Q: The target is a bacterial THAP4-like heme-binding beta-barrel domain-containing protein.

Target sequence: MTAAIGSEAQRPNPALAPLAPLVGVWRTTGTHPLVPGTTFHGRTSFAWHEGGAFVLMRSEIDEPEIPSGVAVIGSDDAAGTFTMVYFDERATSRRYTVEVDDGQVSWHRDQAGFAQRTVVTVAADGSRLDVRGTMSRDGGPWEDDLRLTCERTDP

Starting minibinder: MRKATKREFDRGERILKKIAKVIERIEARGKATPKDIHTLKIIVFALYTSFTDPQEEDAYSRLSHELLDLIDEVNAKYS

Folding the sequences together gives this model.
Amino acid sequence: MTAAIGSEAQRPNPALAPLAPLVGVWRTTGTHPLVPGTTFHGRTSFAWHEGGAFVLMRSEIDEPEIPSGVAVIGSDDAAGTFTMVYFDERATSRRYTVEVDDGQVSWHRDQAGFAQRTVVTVAADGSRLDVRGTMSRDGGPWEDDLRLTCERTDP
Amino acid sequence: MRKATKREFDRGERILKKIAKVIERIEARGKATPKDIHTLKIIVFALYTSFTDPQEEDAYSRLSHELLDLIDEVNAKYS
């Protein structure tokens, strides 16, 4: 009996297959509207964990005052969607709904009066991620937030 | 507008001290480099992101914008 449980834990979760284009190691360049013309740099990785049961995202930023963070992405089979739980080194935690649609992976959360959305567009050759963050306050217009360009560095 | 927690206040104070130290070095040297200005802007951005509720305009968002104006003044004076 235990071998069957262990075998299932070691196989990649097929519900997470749509996230496979993100998997890898990426060099990250970021900007934010608060400081136009100023860039920061780091690395982003997405990796299969626990035999493919979930995906671990790790964000590392070279500039020491900008927090690094981690997220875990898993499936929500009942809803047909995915969940991300994010933590960073300044004790911030966030829970997002993840969606995959036609070459894009996105995540969002909606608290009363505040919505956040991040959209990751995967280049056709798999070599680049374009990450666009937006937010809306009190149902108002969507405003630009964090923007990242990620260049694949793994073979 | 909610009030900052003690943790947010202490982090903000540490960041403000870092900003002041960089400006003091610029003033002592009599010259601001592009690296100095980049460092100041990154530190102000870090201040902006330090609070748990960045969705609303608050005193810390306004402080961040005021500090960016100060950085522009320092850059203009010492570049």

A: Every structure and outcome here comes from computational prediction, with nothing measured experimentally.

Q: The first trial is Q55E, at a loop glutamine that grazes target F114. If built, would it outbind the starting design?

A: Probably not; they are predicted to be even. E55 finds no lasting contact, suggesting this position contributes little.

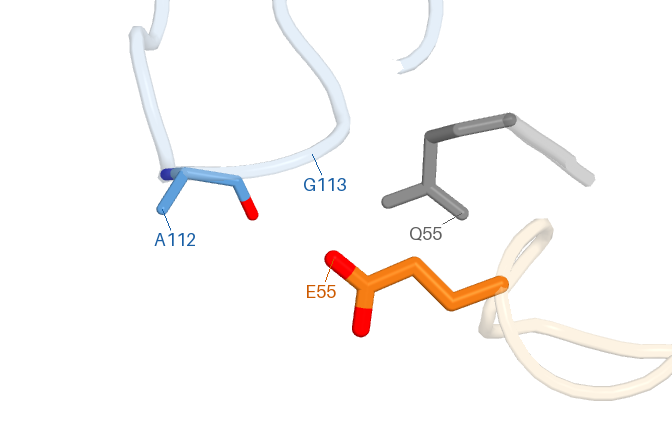
Q55E near target A112 and G113, with the old binder overlaid on the new pose (old side chain gray, new orange, target blue). In every panel, a dashed line is a polar contact in that particular model; the text follows the consensus of the predictions, so the two can differ.

Q: In helix 2, binder Y48 rests against target L34. Could Y48M cost some grip?

A: Yes, the predicted grip loosens. Methionine still meets L34, but binder L68 no longer does, so the ring may help organize this hydrophobic patch.

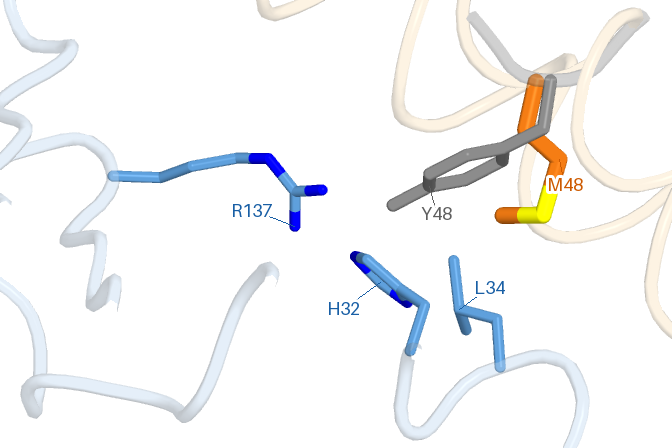
Y48M with target H32, L34 and R137.

Q: Does S50E, at a helix 2 serine brushing target R90, favour binding or disfavour it?

A: Neither, the prediction suggests. Glutamate settles against R90, and binder R11, K41 and I43 gain contacts, without evident benefit.

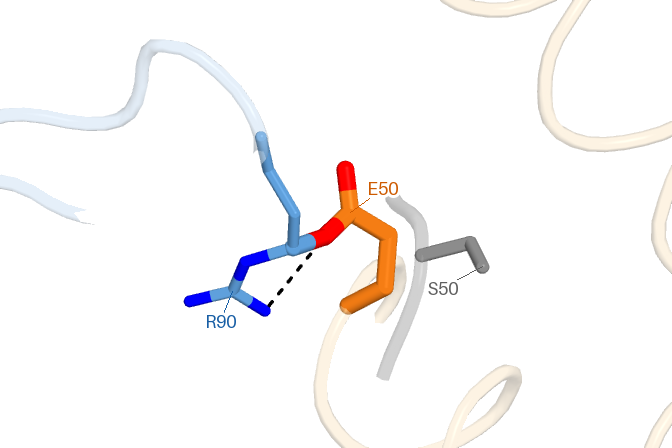
S50E with target R90.

Q: Binder A46, in helix 2, sits against target E65. Would A46R beat the current lead?

A: Probably not; it is predicted to fall far short. No reliable pose emerges. Arginine may be too bulky here, despite the nearby negative charge.

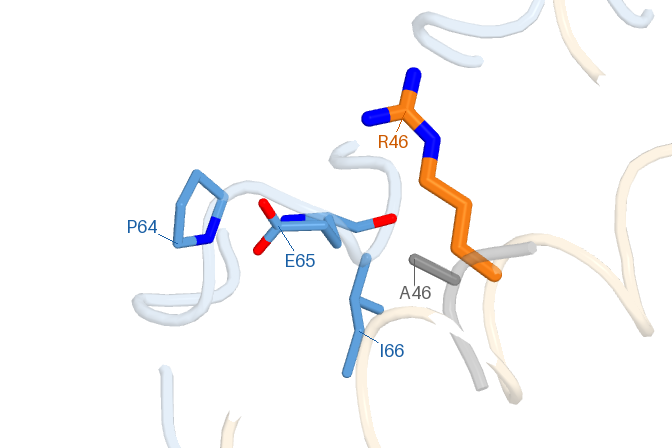
A46R with target P64, E65 and I66.

Q: K41M replaces a helix 2 lysine that skims target V35 and T38. Could it weaken the hold?

A: Yes, the predicted hold weakens sharply. The binder cannot be placed with confidence, and lysine's light contacts don't explain so large a loss.

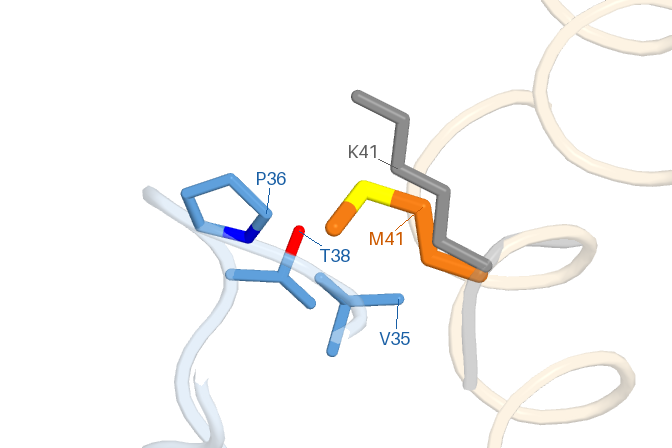
K41M overlaid on the earlier pose, with target V35, P36 and T38.

Q: Binder F45, in helix 2, nestles among target H32, V35, F40 and I66. Does F45S, with K41Q and Q55M at those lightly touching positions, help or hinder binding?

A: It hinders predicted binding. The binder sits differently, and none of the new residues holds a contact. Losing the hydrophobic ring is a plausible cause, though not isolated.

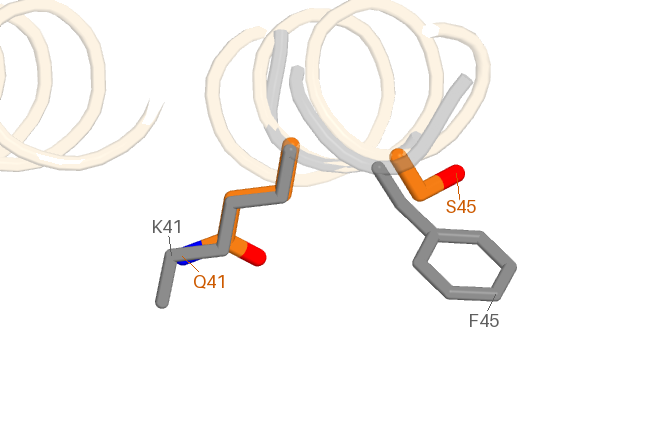
F45S and K41Q, with the old binder overlaid on the new pose.

Q: F45Y, Y48L and S50Q change the helix 2 residues facing target F40, L34 and R90, respectively. Would that variant bind better?

A: Probably not; it is expected to bind far worse. With no trustworthy pose, the cause is unclear. The starting design remains the current lead.

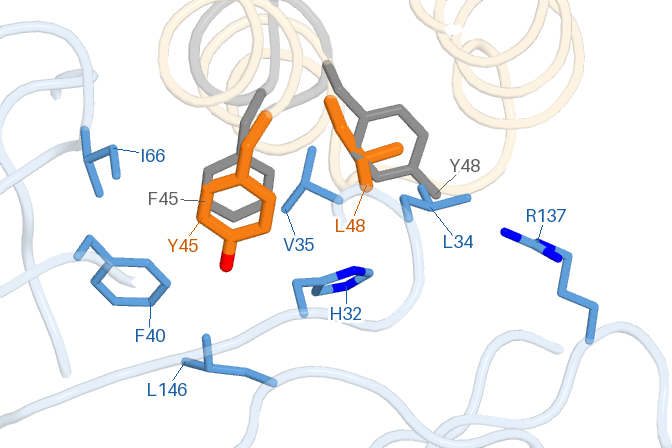
F45Y and Y48L with target H32, L34, V35 and F40.

Q: Next, F45L joins P54K and E57F. The loop proline has a backbone hydrogen bond to target R137, while the helix 3 glutamate has no stable partner. Could these cost grip?

A: No, the predicted grip tightens greatly, and this becomes the current lead. In a shifted pose, L45 meets target H32, L34 and F40; K54 touches target G113 and forms a salt bridge with D138; and F57 lies against target F114, M135 and R137. Extra nonpolar burial may help, but no single mutation can be credited.

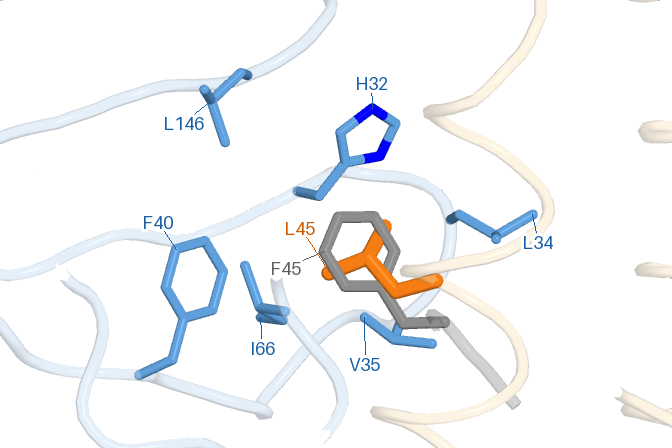
F45L with target H32, L34, V35 and F40.

Q: Binder A46 now contacts target E65 and R90, binder Y48 touches target H32 and L34, and binder T49 hydrogen-bonds to target R90 and R94. Do A46I, Y48I and T49K, all in helix 2, favour binding?

A: They strongly disfavour it in the prediction. I46 touches target E65 and I66, I48 keeps only L34, and K49 pairs with target D145. That salt bridge apparently cannot offset the lost hydrogen bonds and packing.

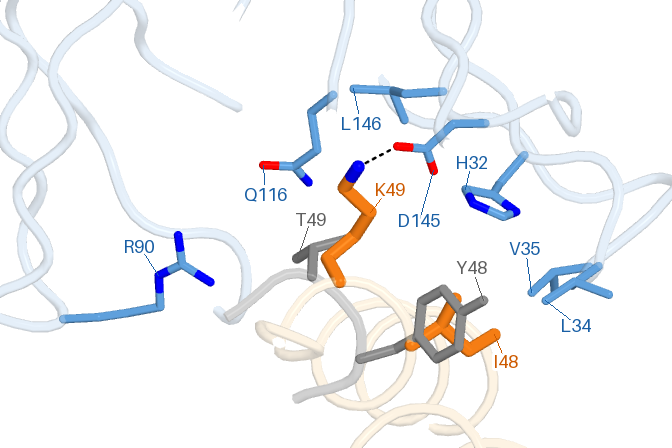
T49K and Y48I with target H32, L34, R90 and D145.

Q: Would A46W alone, at that alanine beside target E65 and R90, beat the current lead?

A: Probably not; its predicted binding falls short. Tryptophan reaches target I66, P67, D88 and R90, but leaves E65, and binder S50 loses R90. As with arginine, a large side chain may suit this spot poorly.

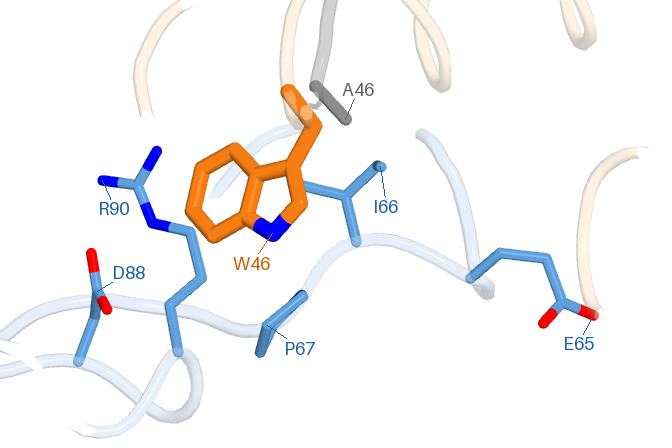
A46W with target E65, I66, P67, D88 and R90.

Q: K54T replaces the loop lysine that touches target G113 and pairs with D138. Could it loosen the grip?

A: No, the modelled grip tightens, making this the current lead. T54 has a backbone hydrogen bond to target R137, and the pose shifts so that binder M1 meets target A112, G113 and F114. The shorter side chain may let this end seat better, outweighing the salt bridge and hydrogen bonds given up.

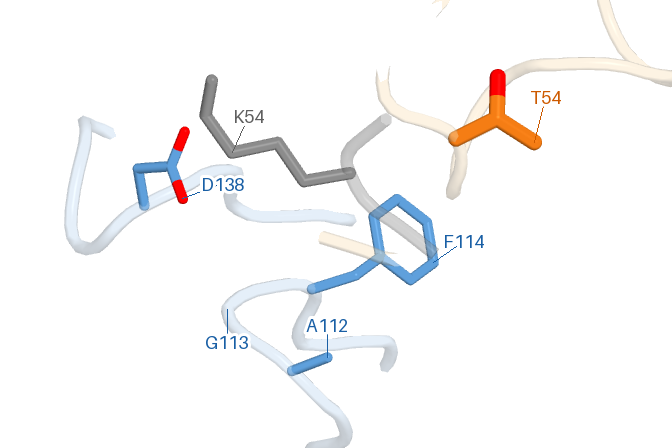
K54T with target A112, G113, F114 and D138.

Q: Binder T49 now only grazes target H32 and R90. Does T49E help binding or hurt it?

A: Neither, by the prediction. Glutamate hydrogen-bonds to H32 but lies near target D145, where repulsion may cancel the gain.

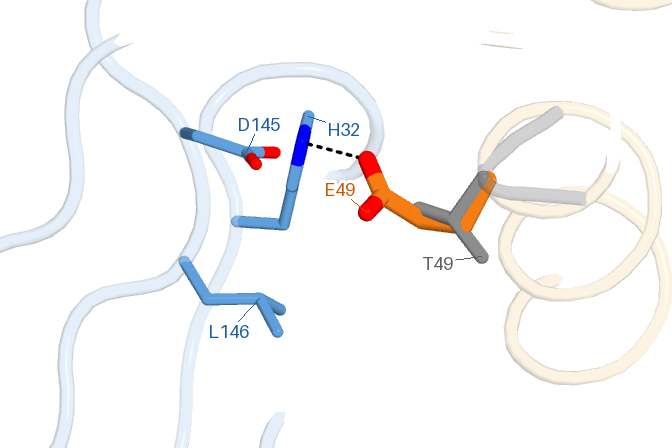
T49E with target H32, D145 and L146.

Q: In the binder's loop, D53 forms salt bridges with target R94 and R109 and touches F114. Would D53Q outbind the current lead?

A: Probably not; they are computed to be about level. Glutamine keeps F114 and hydrogen-bonds to R109, so a neutral polar group seems sufficient.

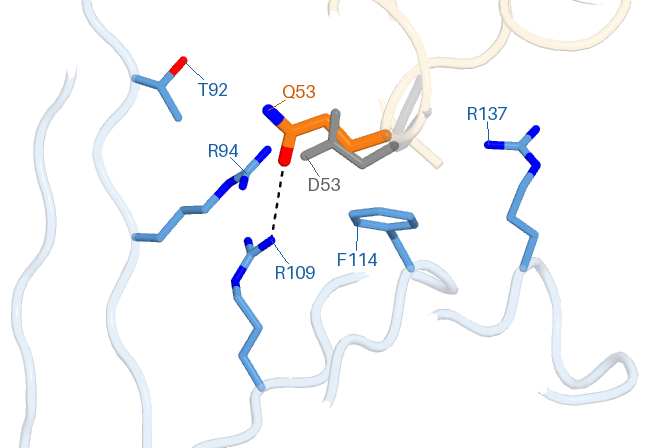
D53Q with target R94, R109 and F114.

Q: I43L and Y48I in helix 2 come with F57Y in helix 3. The old residues touch target E65, the H32/L34 pair and R137, respectively. Could the hold suffer?

A: Yes, the predicted hold slackens. L43 and Y57 keep their partners, but I48 scarcely reaches L34, and binder L45 loses target L34 and V35. That suggests the missing ring at 48 matters, as with Y48M, though the other mutations may contribute.

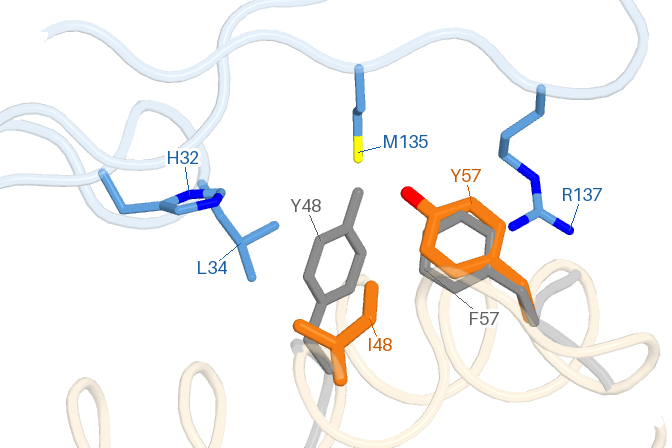
Y48I and F57Y with target H32, L34, M135 and R137.

Q: Binder loop residue T52 lies against target F114 and M135, with a backbone hydrogen bond to R137. Does T52Q favour binding or disfavour it?

A: Neither, it seems from the prediction. Glutamine preserves those contacts and adds a hydrogen bond to target D145, perhaps merely replacing one with water.

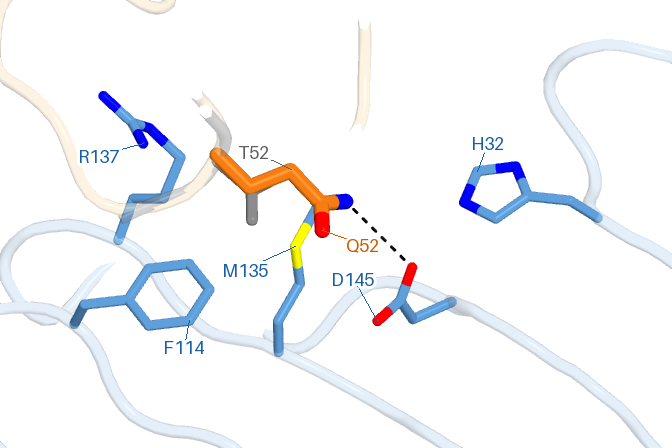
T52Q with target F114, M135, R137 and D145.

Q: In helix 2, binder I42 touches target T38, F40, E63 and I66. Would I42N, with S50A near target R90 and T52S at that loop threonine, beat the current lead?

A: Probably not; expected binding is about equal. N42 keeps E63 and I66 and hydrogen-bonds to the backbone of target T39. A50 has no lasting contact, and S52 loses target M135. The new bond may compensate for reduced packing.

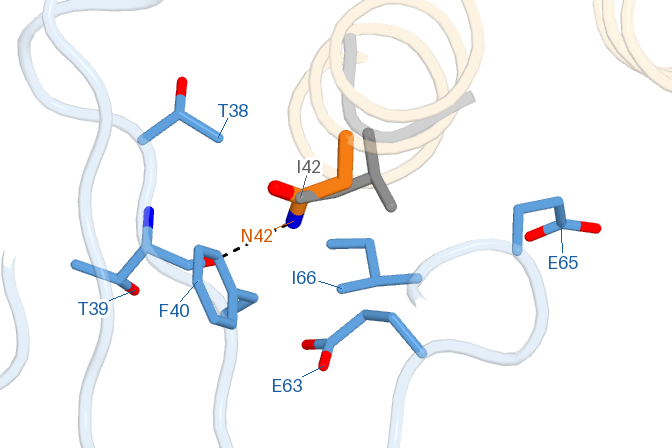
I42N with target T39, F40, E63 and I66.

Q: Binder K18, in helix 1, forms a salt bridge with target E65. Could K18R cost any grip?

A: No, the predicted grip stays about as before. Arginine makes the same bridge, so either positive side chain appears to serve.

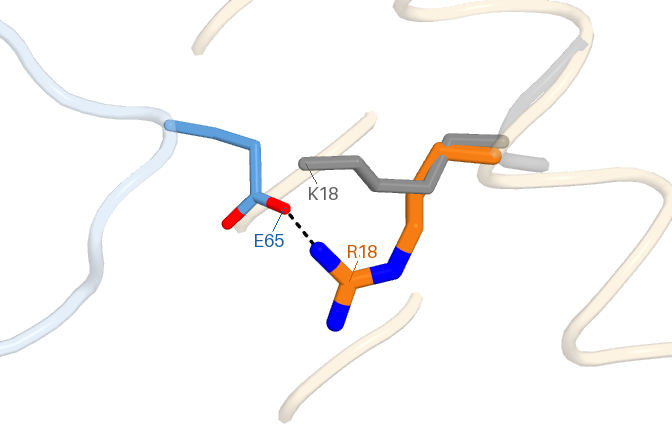
K18R with target E65.

Q: Which design ranks best overall?

A: The one carrying F45L, P54T (by way of lysine) and E57F. It is predicted to bind far better than the start, with a confidently modelled interface.

Its sequence: MRKATKREFDRGERILKKIAKVIERIEARGKATPKDIHTLKIIVLALYTSFTDTQEFDAYSRLSHELLDLIDEVNAKYS

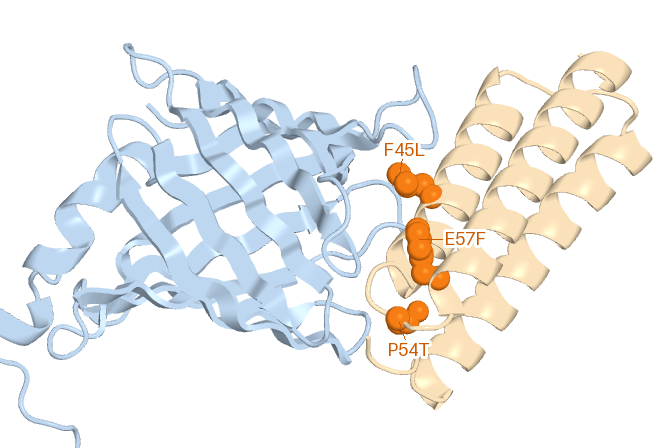
The final complex, target pale blue and binder pale orange, with side chains that differ from the start as orange spheres.

Q: What does this target want from a binder?

A: The predictions favour hydrophobic cover over target H32, L34, V35 and F40, supplied by binder L45, Y48 and L68, with tyrosine preferred at 48. Around target F114 and R137, they favour the binder's 52–54 loop, with threonine over lysine at 54, supported by M1 and F57. The leucine at 45 and phenylalanine at 57 have support only in combination.

Target E65 pairs with a positive residue at binder position 18, and target R109 accepts aspartate or glutamine at 53. Binder positions 42, 50, 52 and 55 tolerate some change.

The predictions argue against enlarging binder A46, replacing Y48 with a nonaromatic residue, or swapping K41 for methionine. Extra contacts or salt bridges alone are no assurance of better predicted binding.